A tryptophan lies in a loop on the glycine cleavage system H protein from Planctomycetota, near a run of acidic residues and beside strands bearing lysine, arginine and glutamine. That surface was the target for an antibody Fv. The structures and binding outcomes here were all estimated by computation, and none was measured.

The target sequence: MNPEDLKYSKTHEWVQVKGKQARIGITAHAISELGDLTFLELSAEEGEVINQGDSFGEVESVKTTSELYSPISGKVIAVNEDLGDMLDELTDDPYETGWMIEVEIATPDEIEELLGNEAYEKHCQD

The starting antibody: VH: QVQLQQSGAELMKPGASVKISCKSTGYNFTKRYMEWIKQRPGHGLEWIGEINPGDGETNYNEKFKGKATFTADTSSNTAYMQLSSLTFEDSAVYYCARLFSRRQSGEMDYWGQGTSVTVSS VL: DIVMTQSPSSLSASLGGRVTITCKASQDIDDKLGWYQHRPGKGPRLLIHYATMSQPGIPSRFSGGGSGRDYSFNISNLEPEDIATYYCLQFYSPPTFGGGTKLEIK

Backbone model:
């Protein structure tokens, strides 16, 4: 997966667009900030309509708990239901094995609001 | 790491019954439907039906009602399909496959290696 | 039942080449279609989920497209390991498969 082909939210979710669908997960930076992951719940369900900024789940580490926010509006078409049992794989490969939900894009203009890789890297710098 | 391991080939006579097993590893067996699929030589693939190993709920393709019976054993993470009153038309390779999502009906993501059943007189 | 008409039933292509396989559904299936690779002696392998979404680890040379009733599957830069039979599957209703496409590489 080439990070330059992705779009990013300020809350550290990535988006891979494929036609009218998109795949969503959290970035390696998000995982680095969280630390050792202990729990993941993906509360979104197939068929559910979510709006930009809605929670689709929750991740927990030894340091903190964080909500997972959808960068875009869409209808959920798939959830990576094995991922809660595969936290090491999520940590090692957040952009492929670590995908979290897939959506049918409802509002394409929202994609243009997201950060490109260069802008996201600048956002991550303190 | 998800694996579905099926039982070996069966040579059967018409009128007999056969039971094919499918042992699951690498995921929570009770959280995903198990699908069963038939492939006859020279024919495509046909969906036979499914079982929810968590509660035993079954859904059968109408074409296979009375032919196939599904069960699951959660202590061994093994799903079973029994085929009854075997005929020549039951000669096929049979697959188990895991449903992609936790919901009923859908794509299958991981498949067993297949079990060949040959019915001959 | 939803009938999936898959074309062609067989094809032969050169290494490094490109092939296209199509499936036409008897009704609109709302992109609820998967593409499978089936090599002899093994179980089928899901390549493309929900018409266009590649499974993790699937090479980018495999792709899917289409909508409504008309769907396509493409393999570019053909490799020897691509020798297989390919199937579409609709999952809008109880699942039904296309008739399959046997790919040979000459």
């Amino acid at each position: 997966m080439n990070p330059e082909d992705l779009k990013y939210s300020k809350t550290h979710e990535w988006v891979q667009v494929k036609g009218k669908q998109a795949r969503i997960g959290i970035t390696a930076h998000a995982i680095s900030e969280l630390g050792d992951l202990t729990f993941l719940e993906l509360s979104a369900e197939e068929g559910e309509v979510i709006n930009q900024g809605d929670s689709f789940g929750e991740v927990e580490s030894v340091k903190t708990t964080s909500e997972l926010y959808s960068p875009i509006s869409g209808k959920v078409i798939a959830v990576n239901e094995d991922l809660g049992d595969m936290l090491d794989e999520l940590t090692d490969d957040p952009y492929e094995t670590g995908w979290m939900i897939e959506v049918e894009i409802a509002t394409p203009d929202e994609i243009e609001e997201l950060l490109g890789n260069e802008a996201y890297e600048k956002h991550c710098q303190d | 790491q998800v694996q579905l391991q099926q039982s070996g080939a069966e040579l059967m006579k018409p009128g007999a019954s056969v039971k094919i097993s499918c042992k699951s590893t690498g995921y929570n067996f009770t959280k995903r439907y198990m699908e069963w699929i038939k492939q006859r030589p020279g024919h495509g693939l046909e969906w036979i039906g499914e079982i929810n190993p968590g509660d035993g709920e079954t859904n059968y393709n109408e074409k296979f009602k009375g032919k196939a019976t599904f069960t699951a054993d959660t202590s061994s993470n093994t799903a079973y399909m029994q085929l009854s009153s075997l005929t020549f038309e039951d000669s096929a390779v049979y697959y188990c496959a895991r449903l992609f999502s936790r919901r009923q009906s859908g794509e299958m993501d991981y498949w067993g290696q297949g079990t060949s059943v040959t019915v001959s007189s | 039942d939803i009938v999936m008409t898959q074309s062609p039933s067989s094809l032969s292509a050169s290494l490094g080449g490109r092939v296209t396989i199509t499936c036409k559904a008897s009704q609109d299936i709302d992109d609820k279609l998967g593409w499978y690779q089936h090599r002899p002696g093994k179980g089928p392998r899901l390549l493309i989920h929900y018409a266009t979404m590649s499974q993790p680890g699937i090479p980018s040379r495999f792709s899917g497209g289409g909508s409504g009733r008309d769907y396509s599957f493409n393999i570019s830069n053909l490799e020897p390991e691509d020798i297989a039979t390919y199937y579409c599957l609709q999952f809008y209703s109880p699942p039904t498969f296309g008739g399959g496409t046997k790919l040979e590489i000459k």

Numbering runs sequentially along each chain. Antibody residues are labelled heavy or light, and all others belong to the target. At the start, heavy Phe100 rested against that tryptophan, Trp99, heavy-chain arginines paired with Glu81 and Asp82, and the light chain's CDR-L2 lay across the strands. Each variant was built on the best design so far and compared with it.

The first variant combined heavy Arg32 to Tyr with light Met53 to Asn. The arginine had formed salt bridges with Glu81 and Asp82, while the methionine lay against Lys18, Arg23 and Glu102. The pair was expected to hurt binding badly, and no reliable pose emerged. Lost charge or lost nonpolar contact could have been responsible.

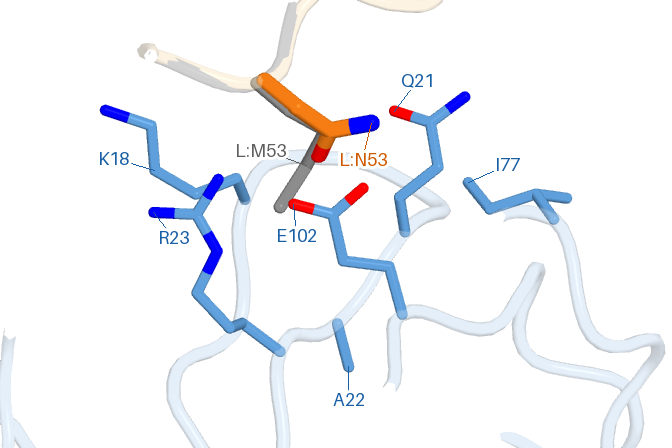
Light Met53 to Asn, overlaid on the earlier pose near Lys18, Arg23 and Glu102, with the old side chain gray, the new one orange and target residues blue. Here and below, any dashes link polar atoms that lie close in one sampled model; some don't hold up in repeat predictions, and the text doesn't count them.

Next came heavy Arg98 to Tyr and light Thr52 to Arg, replacing a salt bridge partner of Asp82 and a hydrogen bond partner of Gln21. Together they were expected to hurt greatly, leaving the antibody's placement uncertain. One mutation took positive charge from an acidic patch and the other added it near lysines, so both were suspect.

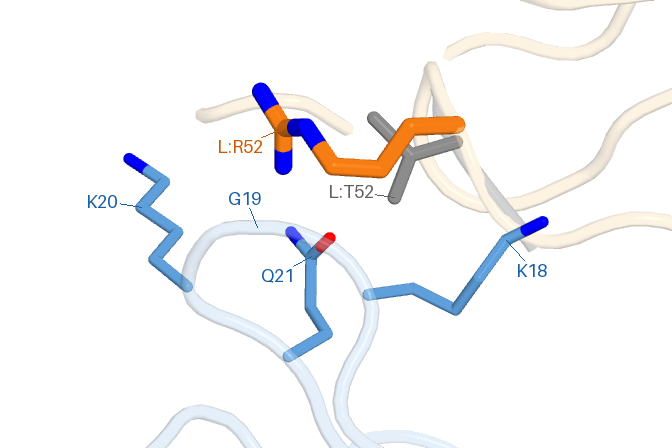
Light Thr52 to Arg, overlaid on the earlier pose beside Lys18, Lys20 and Gln21.

Heavy Arg32 to Ser with light Met53 to Phe revisited the contacts with Glu81 and Asp82 and with Lys18, Arg23 and Glu102. Heavy damage to binding was expected, again without a dependable pose. Serine cannot replace a salt bridge, but the mutations' separate effects were unknown.

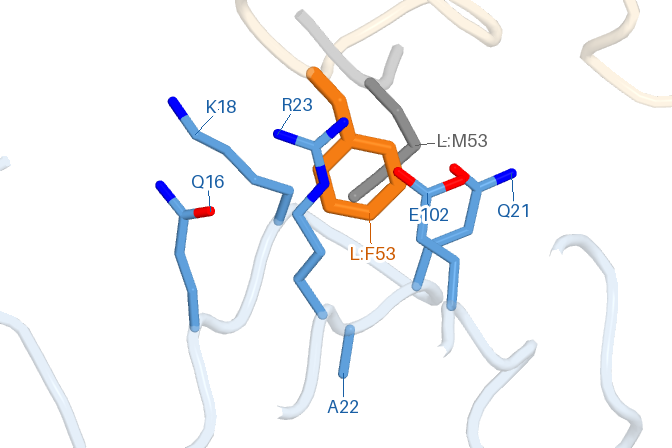
Light Met53 to Phe among Lys18, Arg23 and Glu102.

Light His49 to Met changed a framework residue that hydrogen-bonded to Glu102. This alone was expected to hurt severely, and the complex could not be modelled with confidence. Methionine offers a carboxylate no comparable hydrogen bond, which probably mattered.

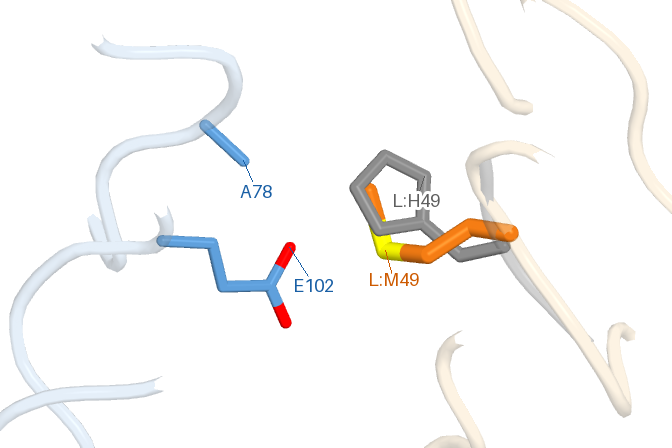
Light His49 to Met, overlaid on the earlier pose near Ala78 and Glu102.

Light Tyr50 to Arg replaced a ring that sat against Gln21 and Ile77. The variant was expected to hurt a great deal and yielded no trustworthy pose. A flexible, charged side chain was probably a poor cover for the nonpolar Ile77.

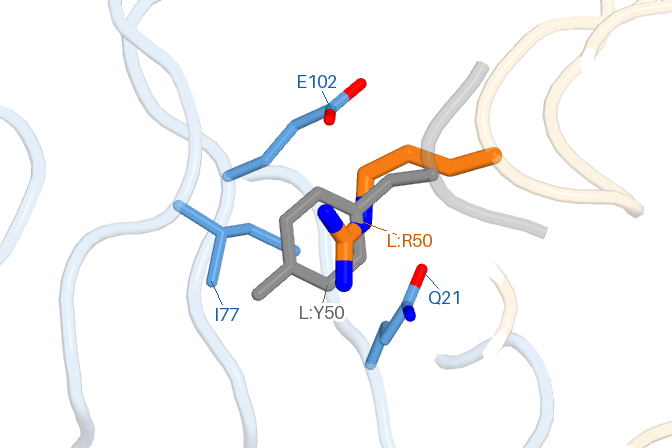
Light Tyr50 to Arg with Gln21, Ile77 and Glu102.

Heavy Ser101 to Val and light Met53 to Val altered a hydrogen bond to Glu46 and the packing over Lys18, Arg23 and Glu102. They too were expected to hurt badly, with no convincing pose. Valine has neither serine's hydroxyl nor methionine's reach, and either loss might have contributed.

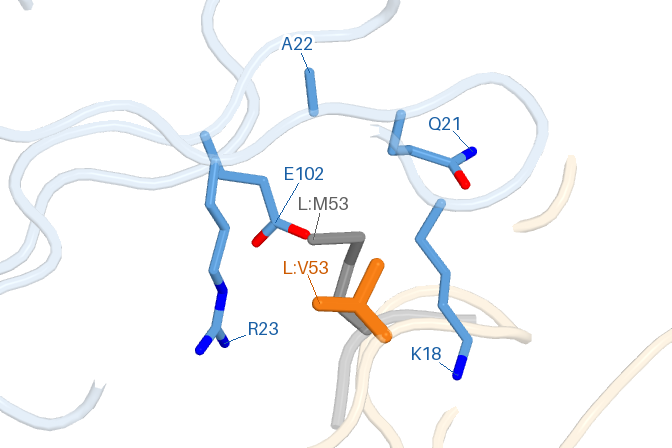
Light Met53 to Val near Lys18, Arg23 and Glu102.

Heavy Arg32 to Pro and heavy Arg98 to Thr replaced both arginines that paired with Asp82, the former also reaching Glu81. The double mutation was expected to hurt sharply, and the binding arrangement became unclear. The acidic loop had probably lost important partners, though proline might also have distorted CDR-H1.

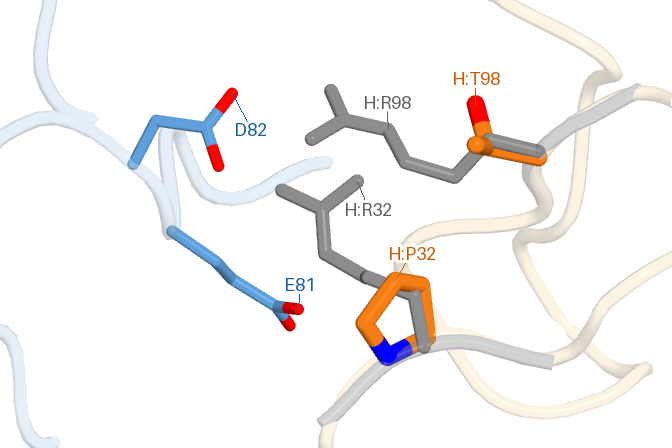
Heavy Arg32 to Pro and heavy Arg98 to Thr, overlaid on the earlier pose by Glu81 and Asp82.

Light Asp31 to Asn changed a residue that made a salt bridge with Lys20 and a hydrogen bond with Gln21. It was expected to help, and the variant became the best design so far. The asparagine only grazed Gln21, but light Tyr50 gained a backbone hydrogen bond to that residue. Shedding negative charge against an acidic target may have outweighed the lost salt bridge.

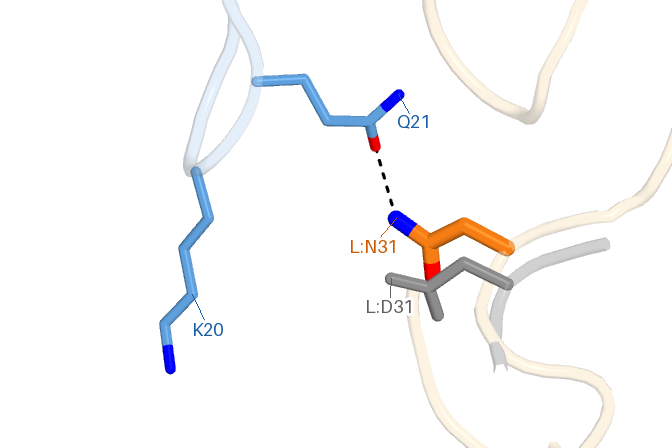
Light Asp31 to Asn beside Lys20 and Gln21.

On that background came light Met53 to Phe and light Ser54 to Gly. The methionine had covered Lys18, Arg23 and Glu102, and the serine's backbone had hydrogen-bonded to Arg23. The pair was expected to help, and both were carried forward. The phenylalanine kept the old contacts and added Gln21 and Ala22, glycine preserved the backbone bond, and light Thr52 now lay against Lys18.

A flat ring plausibly suited the nonpolar stems of these long target side chains, though glycine may have shared the credit. The result also cast suspicion on heavy Arg32 to Ser in the earlier phenylalanine variant, although the background differed.

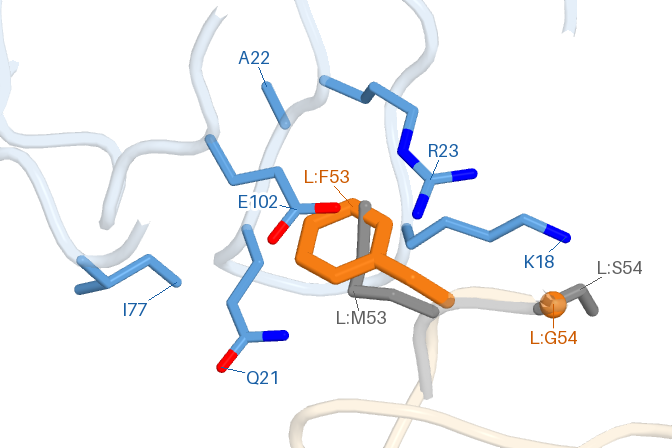
Light Met53 to Phe and light Ser54 to Gly with Lys18, Gln21, Ala22, Arg23 and Glu102.

Light Thr52 to Ser and light Phe53 to Thr followed. The threonine had touched Lys18 and hydrogen-bonded to Gln21, while the ring spanned Lys18, Gln21, Ala22, Arg23 and Glu102. This combination was expected to hurt severely and gave no reliable pose. Shrinking both side chains probably left the strands poorly covered.

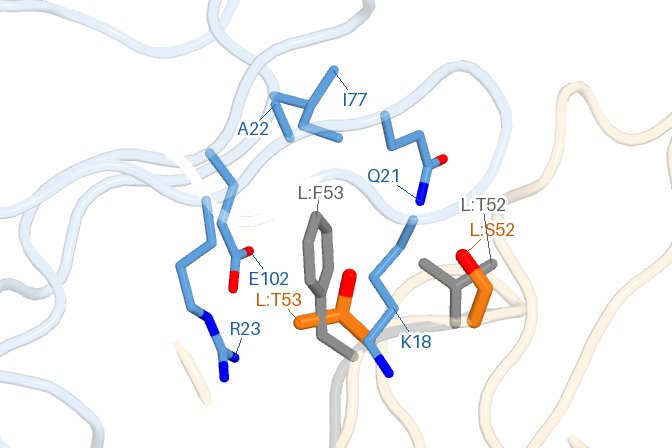
Light Thr52 to Ser and light Phe53 to Thr, overlaid on the earlier pose near Lys18, Gln21 and Arg23.

Heavy Gln104 to His changed a CDR-H3 residue with no consistent target contact. It was expected to make little difference and was not kept. The histidine found no lasting partner either, which likely explained the indifference.

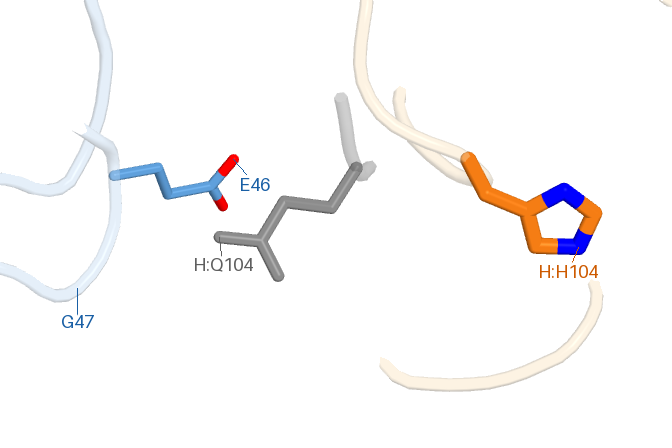
Heavy Gln104 to His with Glu46 and Gly47.

Heavy Arg98 to Asn came with heavy Arg102 to His. The former arginine had paired with Asp82, and the latter had held Glu81 through a salt bridge, hydrogen bonds and packing. The variant was expected to hurt greatly. The asparagine lost touch with the target, while the histidine still hydrogen-bonded to Glu81 and lay against it, without a salt bridge. Heavy Lys31 gained a salt bridge with Asp85, and heavy Asp109 no longer crowded the like-charged Asp82, but these apparently could not offset the lost arginines.

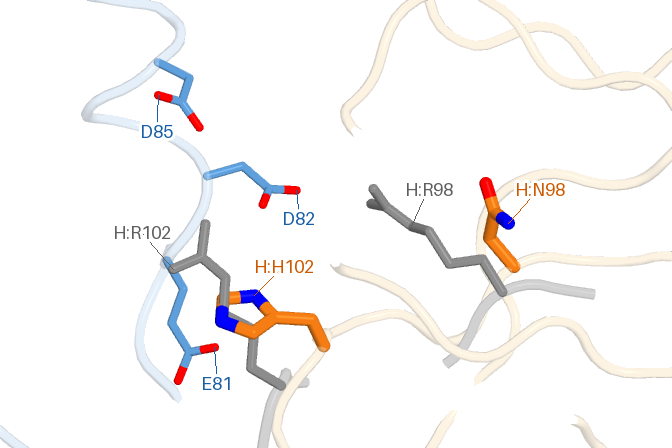
Heavy Arg98 to Asn and heavy Arg102 to His near Glu81, Asp82 and Asp85.

In light Tyr50 to Trp with light Thr52 to Trp, the tyrosine had contacted Gln21 and Ile77, and the threonine Lys18 and Gln21. The two were expected to help, making this the best design so far. Light Trp50 kept the contact with Ile77 and the backbone bond to Gln21, though it no longer leaned on the glutamine. Light Trp52 gave up the hydrogen bond to Gln21 and lay across Lys18 and Gly19. Broader rings may have buried more surface, but neither mutation was tested alone.

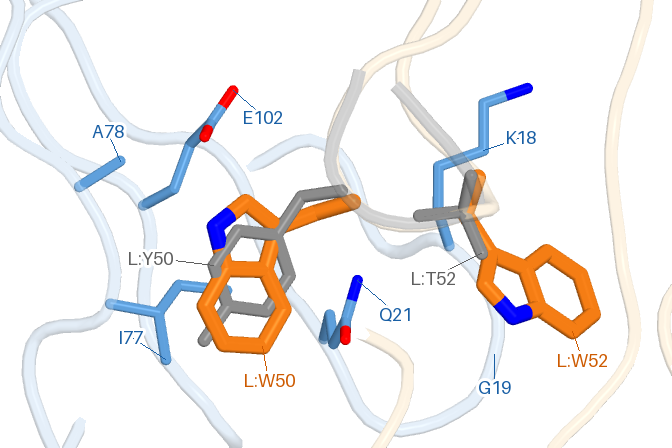
Light Tyr50 to Trp and light Thr52 to Trp with Lys18, Gly19, Gln21 and Ile77.

Light His49 to Leu returned to the hydrogen bond with Glu102. It was expected to hurt badly, and no credible pose was found. As with methionine, a nonpolar replacement probably left the glutamate without a partner.

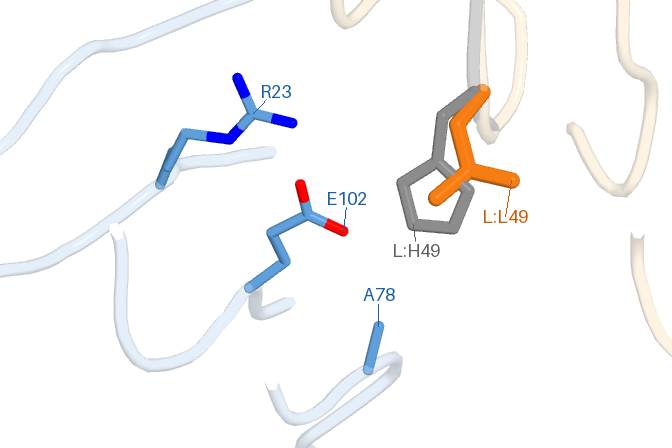
Light His49 to Leu, overlaid on the earlier pose near Arg23, Ala78 and Glu102.

Heavy Arg98 to His and heavy Ser101 to Asp altered the salt bridge with Asp82 and the hydrogen bond with Glu46. Together they were expected to hurt a great deal. The histidine made no steady contact, and the aspartate put negative charge beside Glu46. Lost attraction and new repulsion probably outweighed any relief from heavy Asp109 no longer sitting close to Asp82.

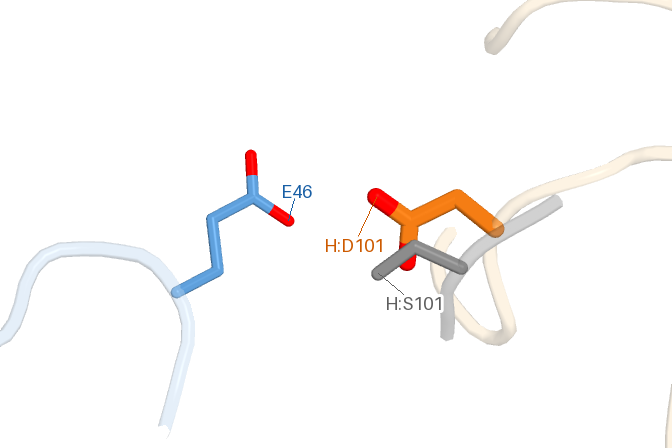
Heavy Ser101 to Asp next to Glu46.

Heavy Ser101 to Gly and heavy Arg103 to Leu replaced the hydrogen bond partner of Glu46 and an arginine that only brushed the same residue. They were expected to leave binding about the same and were not kept. The glycine grazed Glu81 and the leucine grazed Glu46. The serine's hydrogen bond thus looked dispensable, pointing to other causes in the earlier variants that removed it.

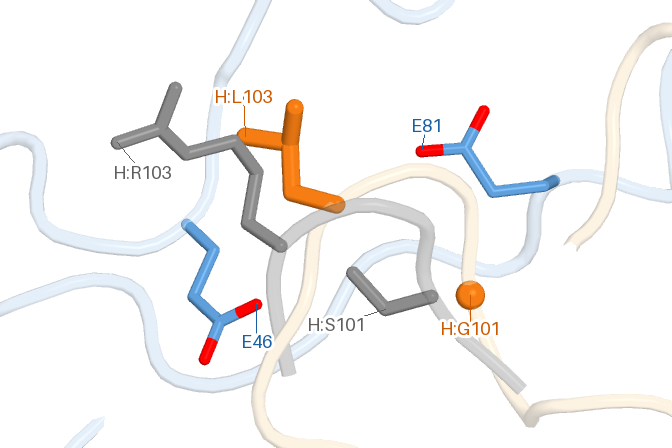
Heavy Ser101 to Gly and heavy Arg103 to Leu near Glu46 and Glu81.

The best design overall carried five light-chain mutations: Asp31 to Asn, Tyr50 to Trp, Thr52 to Trp, Met53 to Phe and Ser54 to Gly. It was predicted to bind far better than the start, with a confidently modelled interface in which light Asn31 hydrogen-bonded to Gln21.

Its sequence: VH: QVQLQQSGAELMKPGASVKISCKSTGYNFTKRYMEWIKQRPGHGLEWIGEINPGDGETNYNEKFKGKATFTADTSSNTAYMQLSSLTFEDSAVYYCARLFSRRQSGEMDYWGQGTSVTVSS VL: DIVMTQSPSSLSASLGGRVTITCKASQDIDNKLGWYQHRPGKGPRLLIHWAWFGQPGIPSRFSGGGSGRDYSFNISNLEPEDIATYYCLQFYSPPTFGGGTKLEIK

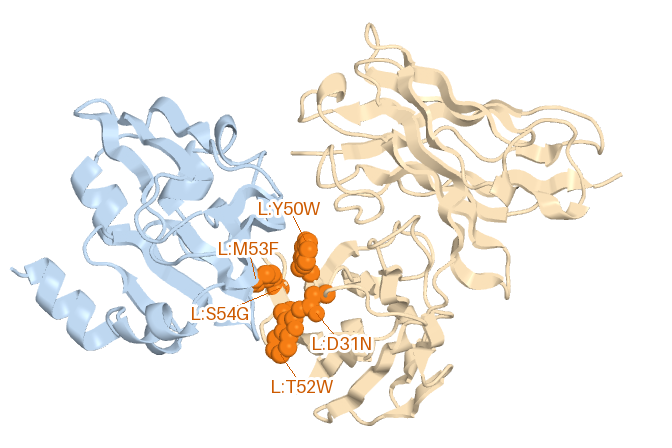
The final complex, with the target pale blue, the antibody pale orange and side chains that differ from the start as orange spheres.

Against this target, the predictions favored aromatic rings at light positions 50, 52 and 53, covering Ile77, Lys18, Gly19 and the strand from Gln21 to Arg23. They favored histidine at light 49 to hydrogen-bond with Glu102 and neutral asparagine at light 31, while glycine sufficed for the backbone bond from light 54 to Arg23. They also favored keeping heavy Arg32 and heavy Arg98 facing Asp82, although neither was changed alone. Heavy Phe100 stayed against Trp99 and was never varied.

The predictions argued against nonpolar residues at light 49 and arginine at light 50. With less certainty, because those mutations came in pairs, they also disfavored small side chains at light 53, an acid beside Glu46, and stripping positive charge from the Glu81 and Asp82 patch.